A tyrosine sits in a loop of the target, a polyketide cyclase from Halobacteria, amid a hydrophobic surface bordered by arginines. An 86-residue minibinder is modelled against this site.

Target sequence: MNDISTSIDIDAPADVVYRVLTDFERYSEWNPHTRISGRAEEGTRLRVSPGPEAGRTPTFRPRVLRADENRELRWLGHLYVRGLFDGEHRFLVEDRGDGRSRLVQSESFDGLLAGPILRRIGADTEANFRGVNSALKARAESLWAEATEATEATETNDARDPAVDGASD

Starting binder: SELLDDIEWLGDKLEDFREEGALSRSEMRRALGQFRFMVDDYREYLRNGGQLPPGEDPQEYEDQFDEEEYDEEEHLQALDDFLANR

In silico complex, binder last:
């Protein structure tokens, strides 16, 4: 049980999903479990801390291993020093076509304490991942609905000038 | 402080693991060594008036604690002392 993997289908395109994921300054608007500061850029250090609905958990300062725009955010963190309780966290955004995506959130745990800690808090950790997935889904779908509505309004207003406003395809 | 919160969280987990036998003897020795260094860092933090040295973050250290000079009784005593006095 040293790995946790969850997924959720999201009715929004991959770029919208990835934008919600990486706009850390806006996490307080949608994410009840996690706060992040820093930049989603390979090699940078983030500060990942509990959100208001998280239980008592430590703050981590992982290093971003991969930040592939619209596709993947992955980081490696450890409790205090490497080798004690380490986690490689991954968000994968899969394009499913037709303005839909699948988000996979997973983590691989390693270190001296990984097994014992996960036996105690693994179920709660997995539930937190699912909670974040659901909140991200809701946020992304809301933003996508707004964007689609704005596009339709623009197309209606510019019906006499059709060449510019079709931000489809 | 975040350091104290992390120390208390880890200390609680290590005490549970010790009581349950969740770690091998070798694993417990290494974990207690790491815990002791966290407690020592916290004491230094307090001596500095609640400040860490500029530019240092304990979570940025890697492979810092290679415990060649492990003393199991000393580390167990440090854990017990911390838990009794927090």
């Amino acid at each position: 049980m040293n790995d946790i993997s969850t997924s959720i289908d999201i009715d929004a395109p991959a770029d919208v999903v990835y934008r919600v994921l990486t706009d850390f300054e806006r996490y307080s608007e949608w994410n009840p479990h996690t706060r992040i500061s820093g930049r989603a850029e390979e090699g940078t250090r983030l500060r990942v801390s509990p959100g208001p609905e998280a239980g008592r958990t430590p703050t981590f300062r992982p290093r971003v291993l991969r930040a592939d725009e619209n596709r993947e955010l992955r980081w490696l963190g450890h409790l205090y020093v490497r080798g004690l309780f380490d986690g490689e966290h991954r968000f994968l955004v899969e394009d499913r076509g037709d303005g839909r995506s699948r988000l996979v959130q997973s983590e691989s745990f390693d270190g001296l304490l990984a097994g014992p800690i996960l036996r105690r808090i693994g179920a709660d950790t997995e539930a937190n991942f699912r909670g974040v997935n659901s909140a991200l889904k809701a946020r992304a779908e809301s933003l996508w609905a707004e964007a689609t509505e704005a596009t339709e309004a623009t197309e209606t207003n510019d019906a006499r000038d059709p060449a510019v406003d079709g931000a489809s395809d | 402080s975040e350091l104290l919160d992390d120390i208390e969280w880890l200390g609680d987990k290590l005490e549970d693991f010790r009581e349950e036998g969740a770690l091998s003897r070798s694993e417990m020795r290494r974990a207690l060594g790491q815990f002791r260094f966290m407690v020592d860092d916290y004491r230094e933090y307090l001596r500095n008036g609640g400040q860490l040295p500029p530019g240092e973050d304990p979570q940025e250290y890697e492979d810092q604690f290679d415990e060649e000079e492990y003393d199991e009784e000393e580390h167990l005593q440090a854990l017990d002392d911390f838990l009794a006095n927090r």

The structures and binding effects described here are all computed, and only experiments could confirm them.

That tyrosine, target Tyr80, initially meets binder Leu3, Met38, Asp41 and Pro58. The binder's first helix lays Trp9 and Phe17 on the hydrophobic surface, while acidic side chains pair with the arginines. Below, residues belong to the binder unless assigned to the target. Each trial makes replacements in the template, meaning the best design so far.

The first trial, Glu2→Asp/Phe17→Trp, is predicted to bind more loosely than the template. In helix 1, Glu2 forms salt bridges with target Arg47 and Arg61, and Phe17 rests against target Leu113, Pro116, Ile117 and Arg120. The variant cannot be placed reliably on the target. The larger indole may fit poorly, but the two replacements are not separated here, and neither is kept.

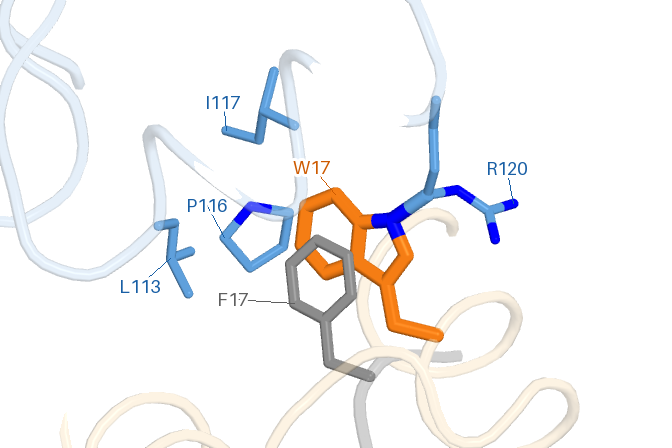
Phe17→Trp, with the old side chain in gray, the new one in orange, and target Leu113, Pro116, Ile117 and Arg120 in blue. Dashes in these pictures mark polar contacts in a single prediction; the text counts only contacts that most of the models share.

The computed effect of Asp41→Asn/Gln59→Glu on binding is an improvement. In the loop after helix 2, Glu59 keeps a hydrogen bond to the backbone of target Arg61 and adds a salt bridge to target Arg45, a plausible benefit of placing an acid among arginines. Asn41, in helix 2, gives up the hydrogen bond to target Tyr80, while Asp6 and Leu10 gain contacts elsewhere. This variant becomes the template.

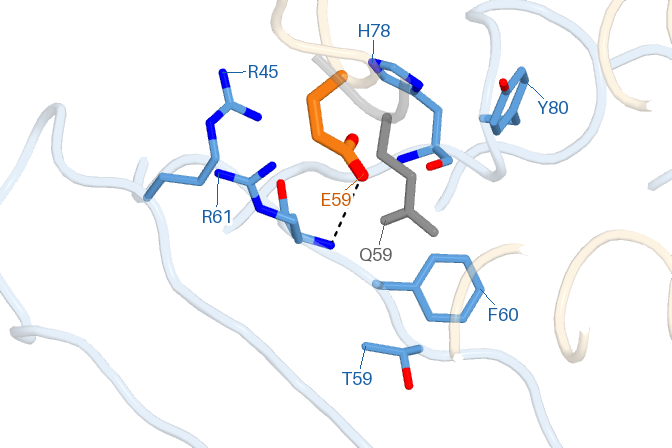
Gln59→Glu beside target Arg45, Thr59, Phe60, Arg61, His78 and Tyr80.

Engineered into the template, Leu23→Tyr/Glu59→Asp/Tyr61→Phe greatly loosens predicted binding. All three are loop positions at the interface: Leu23 touches target Leu113, Glu59 pairs with target Arg45, and Tyr61 lies against target Tyr80 and Val81. No dependable model of the complex emerges, so the cause stays open and the template stands.

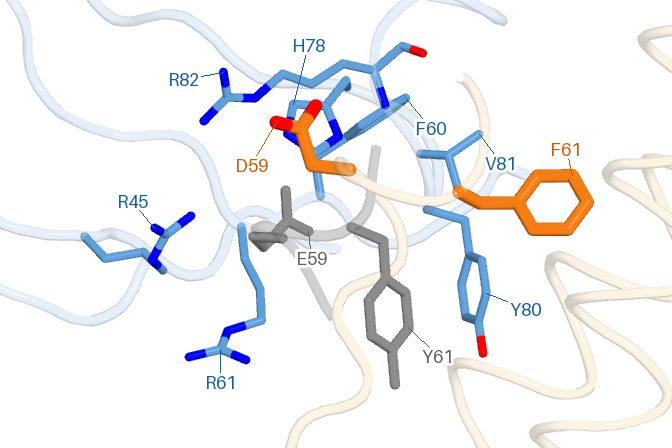
Glu59→Asp/Tyr61→Phe, overlaid on the earlier design's pose, with target Arg45, Phe60, Arg61, His78, Tyr80, Val81 and Arg82.

Assessed next, Asp16→Tyr/Tyr61→Trp is expected to bind far less strongly than the template. It removes the helix 1 acid that pairs with target Arg120 and enlarges the ring next to target Tyr80 and Val81. Lost charge or crowding could be responsible, but the variant's placement is too uncertain to tell. Both replacements are dropped.

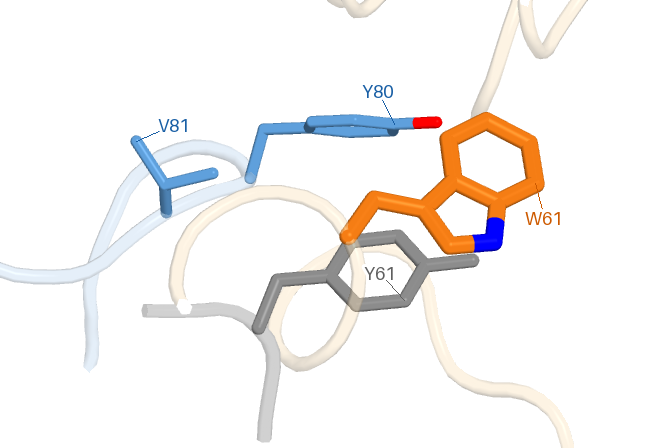
Tyr61→Trp, overlaid on the earlier design's pose, with target Tyr80 and Val81.

According to the prediction, Glu59→Asp/Glu69→Asn binds about as well as the template. The shorter Asp59 still reaches target Arg45 and also pairs with target Arg61, while loop position 69 makes no lasting contact in either form. Either acid seems acceptable at 59, which suggests that the earlier triple replacement suffers from its changes at 23 or 61. The template is unchanged.

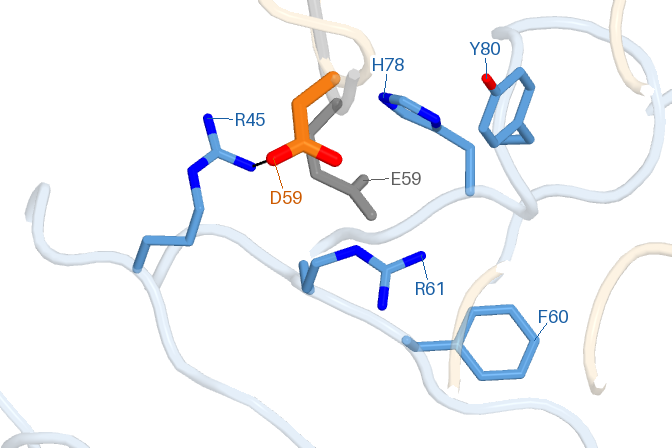
Glu59→Asp among target Arg45, Phe60, Arg61, His78 and Tyr80.

With Asp6→Lys/Gln34→Tyr/His75→Tyr in place, the binder is predicted to hold the target more tightly. Lys6, in helix 1, retains the hydrogen bond to the backbone of target Thr59 and now lies along target Leu79 and Tyr80. In helix 2, Gln34 touches only target Leu84, whereas Tyr34 also covers target Val81 and Leu112. Lysine's long carbon chain and tyrosine's ring probably both bury hydrophobic surface. Tyr75, in helix 3, has no stable target contact. All three are carried forward.

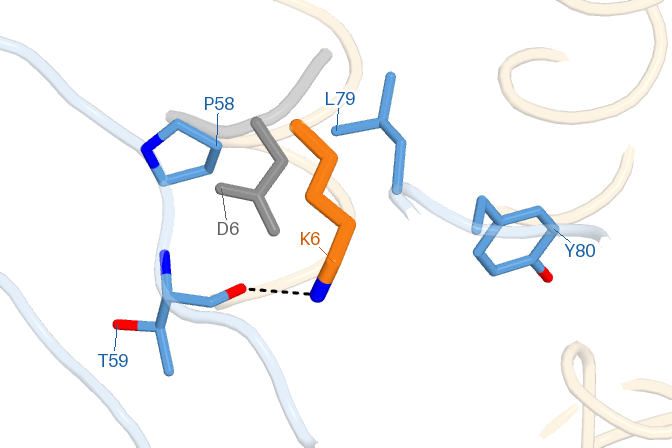
Asp6→Lys with target Pro58, Thr59, Leu79 and Tyr80.

As for Glu2→Asp/Gln64→Glu, the modelled binding is tighter. Asp2 keeps the same partners as Glu2, and loop residue 64 stays out of steady contact, so the replaced residues' own contacts do not explain the gain. Nearby, Glu60 gains contact with target Arg45 and Arg61, and extra negative charge may suit this basic site. The pair joins the template, making Phe17→Trp the likelier liability in the first trial.

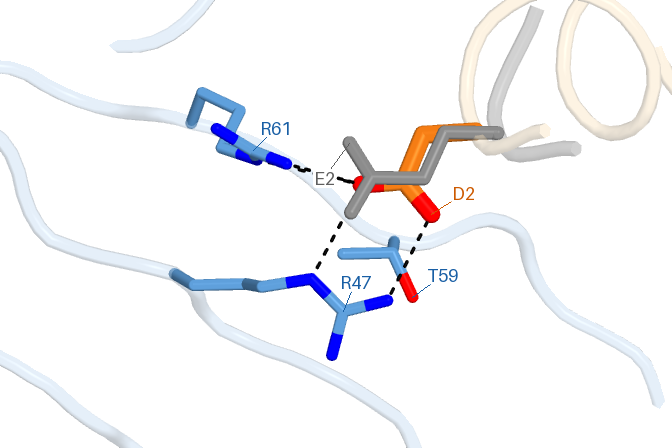
Glu2→Asp with target Arg47, Thr59 and Arg61.

Judged against the template, the predicted effect of Trp9→Gln/Phe65→Leu is a large reduction in binding. Trp9 spreads from helix 1 across target Pro58, Leu79, Phe85 and Ile117, whereas loop residue Phe65 merely grazes target Val81. The variant finds no convincing position on the target. Exchanging a broad indole for a polar amide is the more likely cause, though it is not tested alone. The template stays.

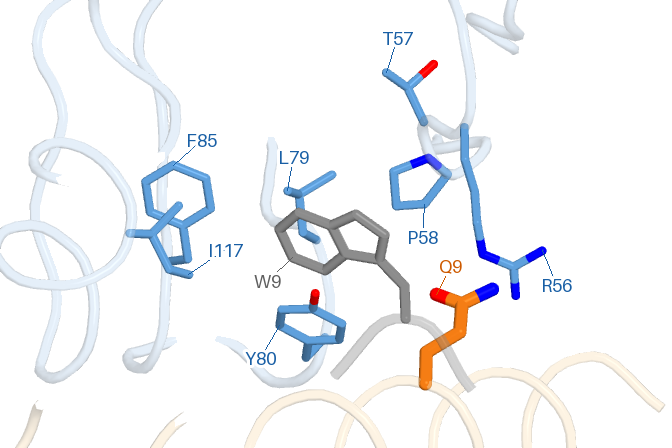
Trp9→Gln amid target Arg56, Thr57, Pro58, Leu79, Tyr80, Phe85 and Ile117.

Introducing Lys13→Ile/Asp63→Phe tightens computed binding. Neither original residue makes a lasting contact; Ile13, in helix 1, only brushes target Ile117, and Phe63 in the loop has no steady partner. The benefit may be indirect, since Ile7 now meets target Tyr80, Trp9 reaches target Ile121, and Ala31 touches target Leu113. Some contacts lapse, including the salt bridge from Asp2 to target Arg61. The variant becomes the template.

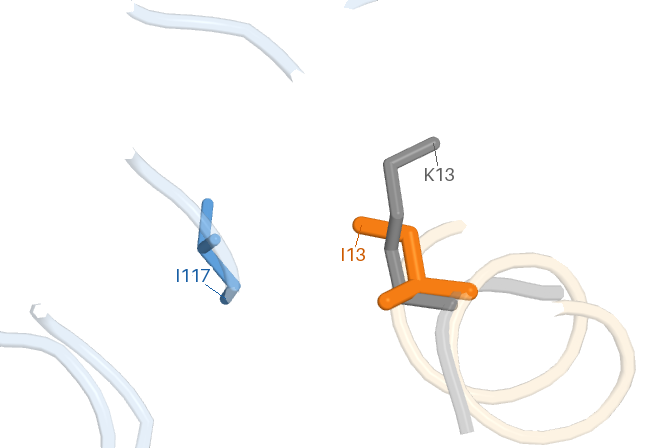
Lys13→Ile near target Ile117.

When Glu56→Phe/Glu69→Asn is assessed, it is predicted to bind about as strongly as the template. Neither loop glutamate holds the target, and the new Phe56 only skims target Tyr80. Contacts elsewhere are both gained and lost. A hydrophobic ring presumably offers little unless it becomes buried, and the pair is not retained.

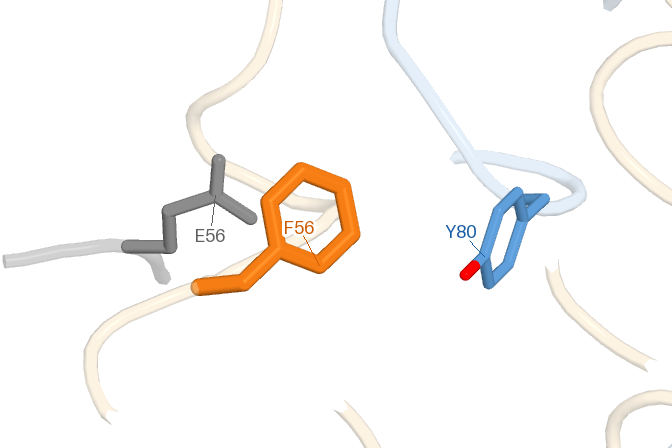
Glu56→Phe near target Tyr80.

The prediction for Glu56→Phe/Tyr70→Phe is binding much like the template's. Phe56 again makes only glancing contact with target Tyr80, and loop residue 70 has no steady partner with or without its hydroxyl. These positions appear tolerant of the changes, and the template remains as it is.

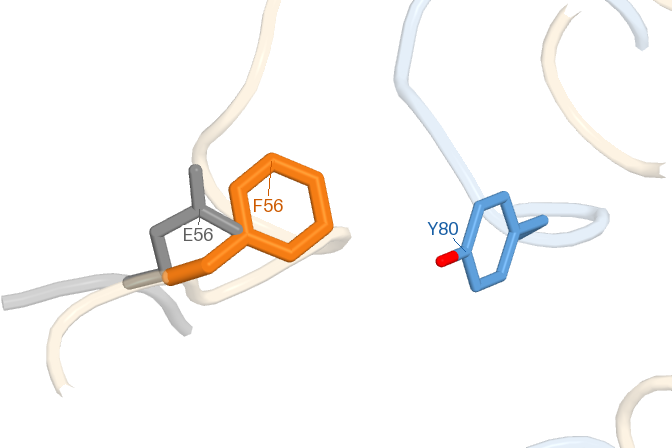
Glu56→Phe in this variant, shown with target Tyr80.

Once Asp2→Tyr/Asp5→Gln/Ala31→Phe is introduced, the binder is expected to bind far more loosely. Tyr2 loses the salt bridge to target Arg47. Gln5 gains a hydrogen bond to the backbone of target Thr59, while Lys6 loses its own, along with contacts to target Phe60 and Tyr80. In helix 2, Phe31 extends beyond target Leu113 to target Pro116 and Ile117. New contacts can evidently accompany a poorer outcome, perhaps because they displace better ones. None of the three is kept.

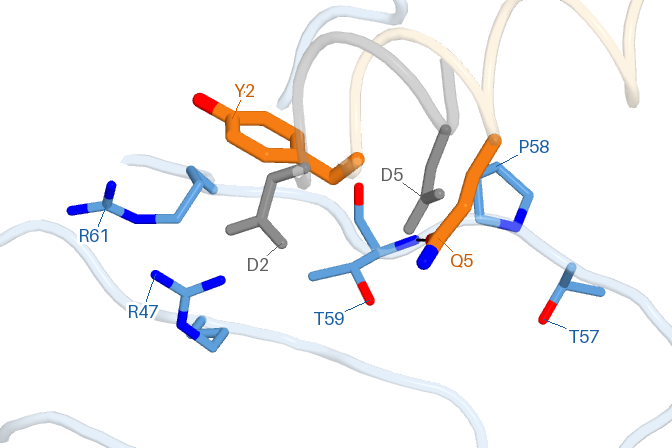
Asp2→Tyr/Asp5→Gln with target Arg47, Thr57, Pro58, Thr59 and Arg61.

In the case of Asp12→Val/Glu20→Asp/Glu60→Lys, predicted binding is looser. In helix 1, Asp20 preserves the salt bridge to target Arg120, but Val12 forfeits the one to target Arg56. In the loop, Lys60 puts a positive charge where Glu60 pairs with target Arg45 and Arg63, and both pairings vanish. Poorer charge matching is a reasonable explanation, and the template is retained.

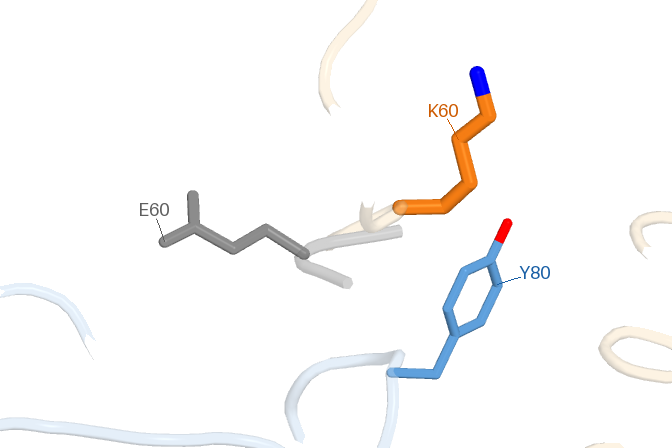
Glu60→Lys near target Tyr80, with the old binder overlaid on the new pose.

The effect of Ile13→Ser/Tyr34→Leu/Asn41→Glu on modelled binding is a steep reduction. In the template, Tyr34 covers target Val81, Gly83, Leu84 and Leu112, Asn41 now hydrogen-bonds to target Tyr80, and Ile13 is marginal. The variant yields no trustworthy complex. Less hydrophobic coverage or a longer, charged side chain at 41 might contribute, and the set is discarded.

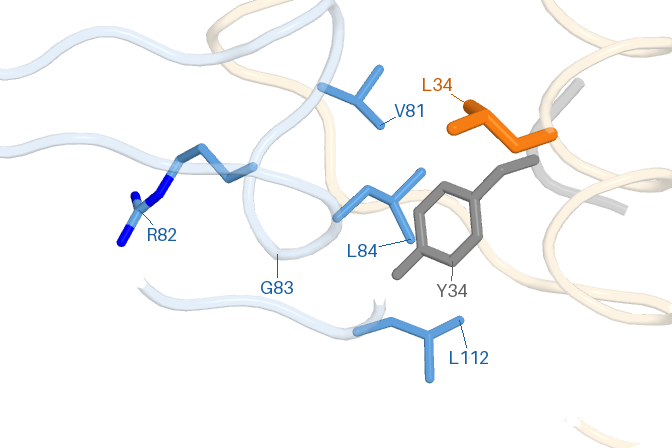
Tyr34→Leu with target Val81, Arg82, Gly83, Leu84 and Leu112.

Built into helix 1, Leu14→Tyr/Phe17→Leu weakens predicted binding. Leu17 still touches target Pro116 and Arg120 but no longer target Ile117, and Tyr14 loses leucine's faint contact with target Leu113. Together with the first trial, this hints that phenylalanine fits position 17 better than a larger or smaller side chain, although each test includes another replacement. The template stands.

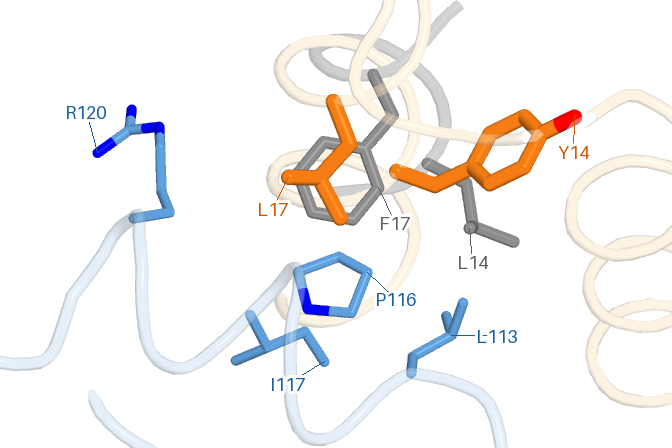
Leu14→Tyr/Phe17→Leu with target Leu113, Pro116, Ile117 and Arg120.

On assessment, Asp16→Ser/Glu59→Ala is computed to bind less strongly than the template. Ser16 offers target Arg120 a hydrogen bond in place of a salt bridge. Ala59 loses glutamate's hold on target Arg61, though its backbone bonds to that of target Tyr80. These neutral interactions apparently do not make up for the two acids, and the variant is set aside.

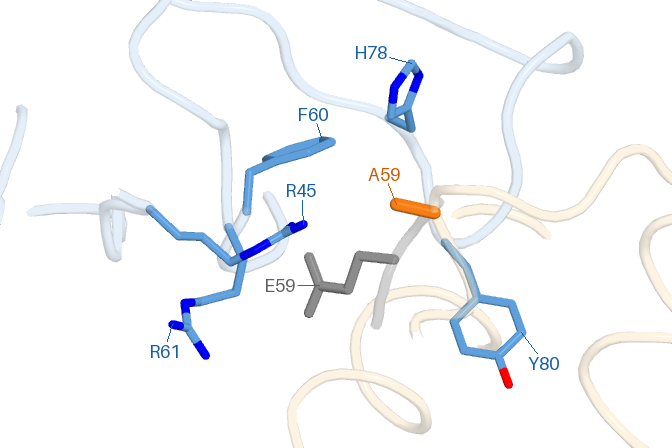
Glu59→Ala among target Arg45, Phe60, Arg61, His78 and Tyr80.

By the prediction, Asp2→Glu/Tyr34→Asp/Glu59→Gln binds far worse than the template. Positions 2 and 59 revert to their starting residues: Glu2 pairs with target Arg47 and Arg61, while Gln59 lacks the hydrogen bond to the backbone of target Arg61. Asp34 loses target Gly83 and Leu112 and sets a carboxylate against target Val81 and Leu84. Shielding that charge from water is probably costly, though the reversions may share the blame. The template is kept.

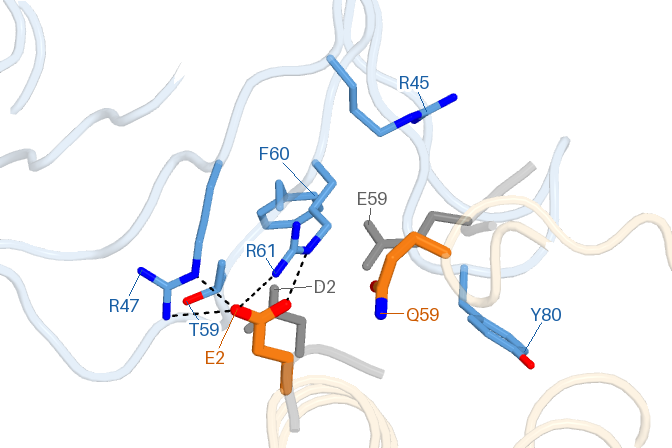
Asp2→Glu/Glu59→Gln with target Arg45, Arg47, Thr59, Phe60, Arg61 and Tyr80.

With Asp5→Leu/Asp12→His/Asp16→Tyr in helix 1, the binder is predicted to bind much more loosely. Leu5 loses target Pro58, His12 loses the salt bridge to target Arg56, and Tyr16 touches target Arg120 without balancing its charge. The salt bridge from Glu20 to that arginine also disappears. The helix seems to depend on its acids as a group, and these replacements are dropped.

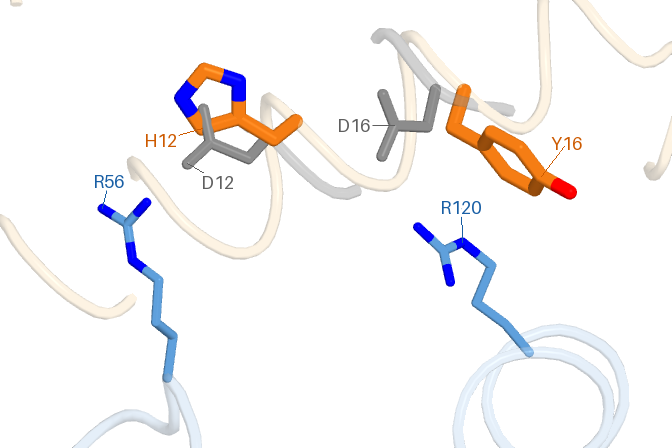
Asp12→His/Asp16→Tyr with target Arg56 and Arg120.

The best design overall carries Glu2→Asp/Asp6→Lys/Lys13→Ile/Gln34→Tyr/Asp41→Asn/Gln59→Glu/Asp63→Phe/Gln64→Glu/His75→Tyr. It is predicted to bind far better than the starting binder, and its interface is modelled with confidence.

Final binder: SDLLDKIEWLGDILEDFREEGALSRSEMRRALGYFRFMVDNYREYLRNGGQLPPGEDPEEYEFEFDEEEYDEEEYLQALDDFLANR

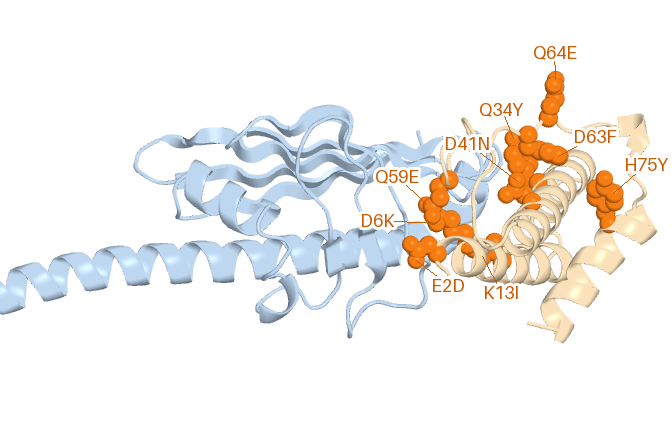
The final complex, with the target in pale blue, the binder in pale orange, and side chains that differ from the start as orange spheres.

Against this target, the predictions favor a hydrophobic center with an acidic rim. The center relies on well-fitted rings: Trp9 over target Pro58, Leu79, Phe85, Ile117 and Ile121, Phe17 against target Pro116 and Ile117, and Tyr34 across target Val81, Leu84 and Leu112. Around target Tyr80, the favored arrangement includes the long chain of Lys6, the neutral amide of Asn41 and the ring of Tyr61.

At the rim, the predictions favor acids at position 2 for target Arg47, at 12 for target Arg56, and at 16 and 20 for target Arg120. Loop acids at 57, 59, 60 and 62 serve target Arg45, Arg61, Arg63 and Arg82, with either length apparently tolerated at 59.

The changes to avoid are removing or reversing those charges, shrinking the central rings, enlarging the side chains at 17, 23, 31 or 61, and placing a carboxylate on the hydrophobic patch. Because the replacements come in groups, each of these single-position preferences remains an inference.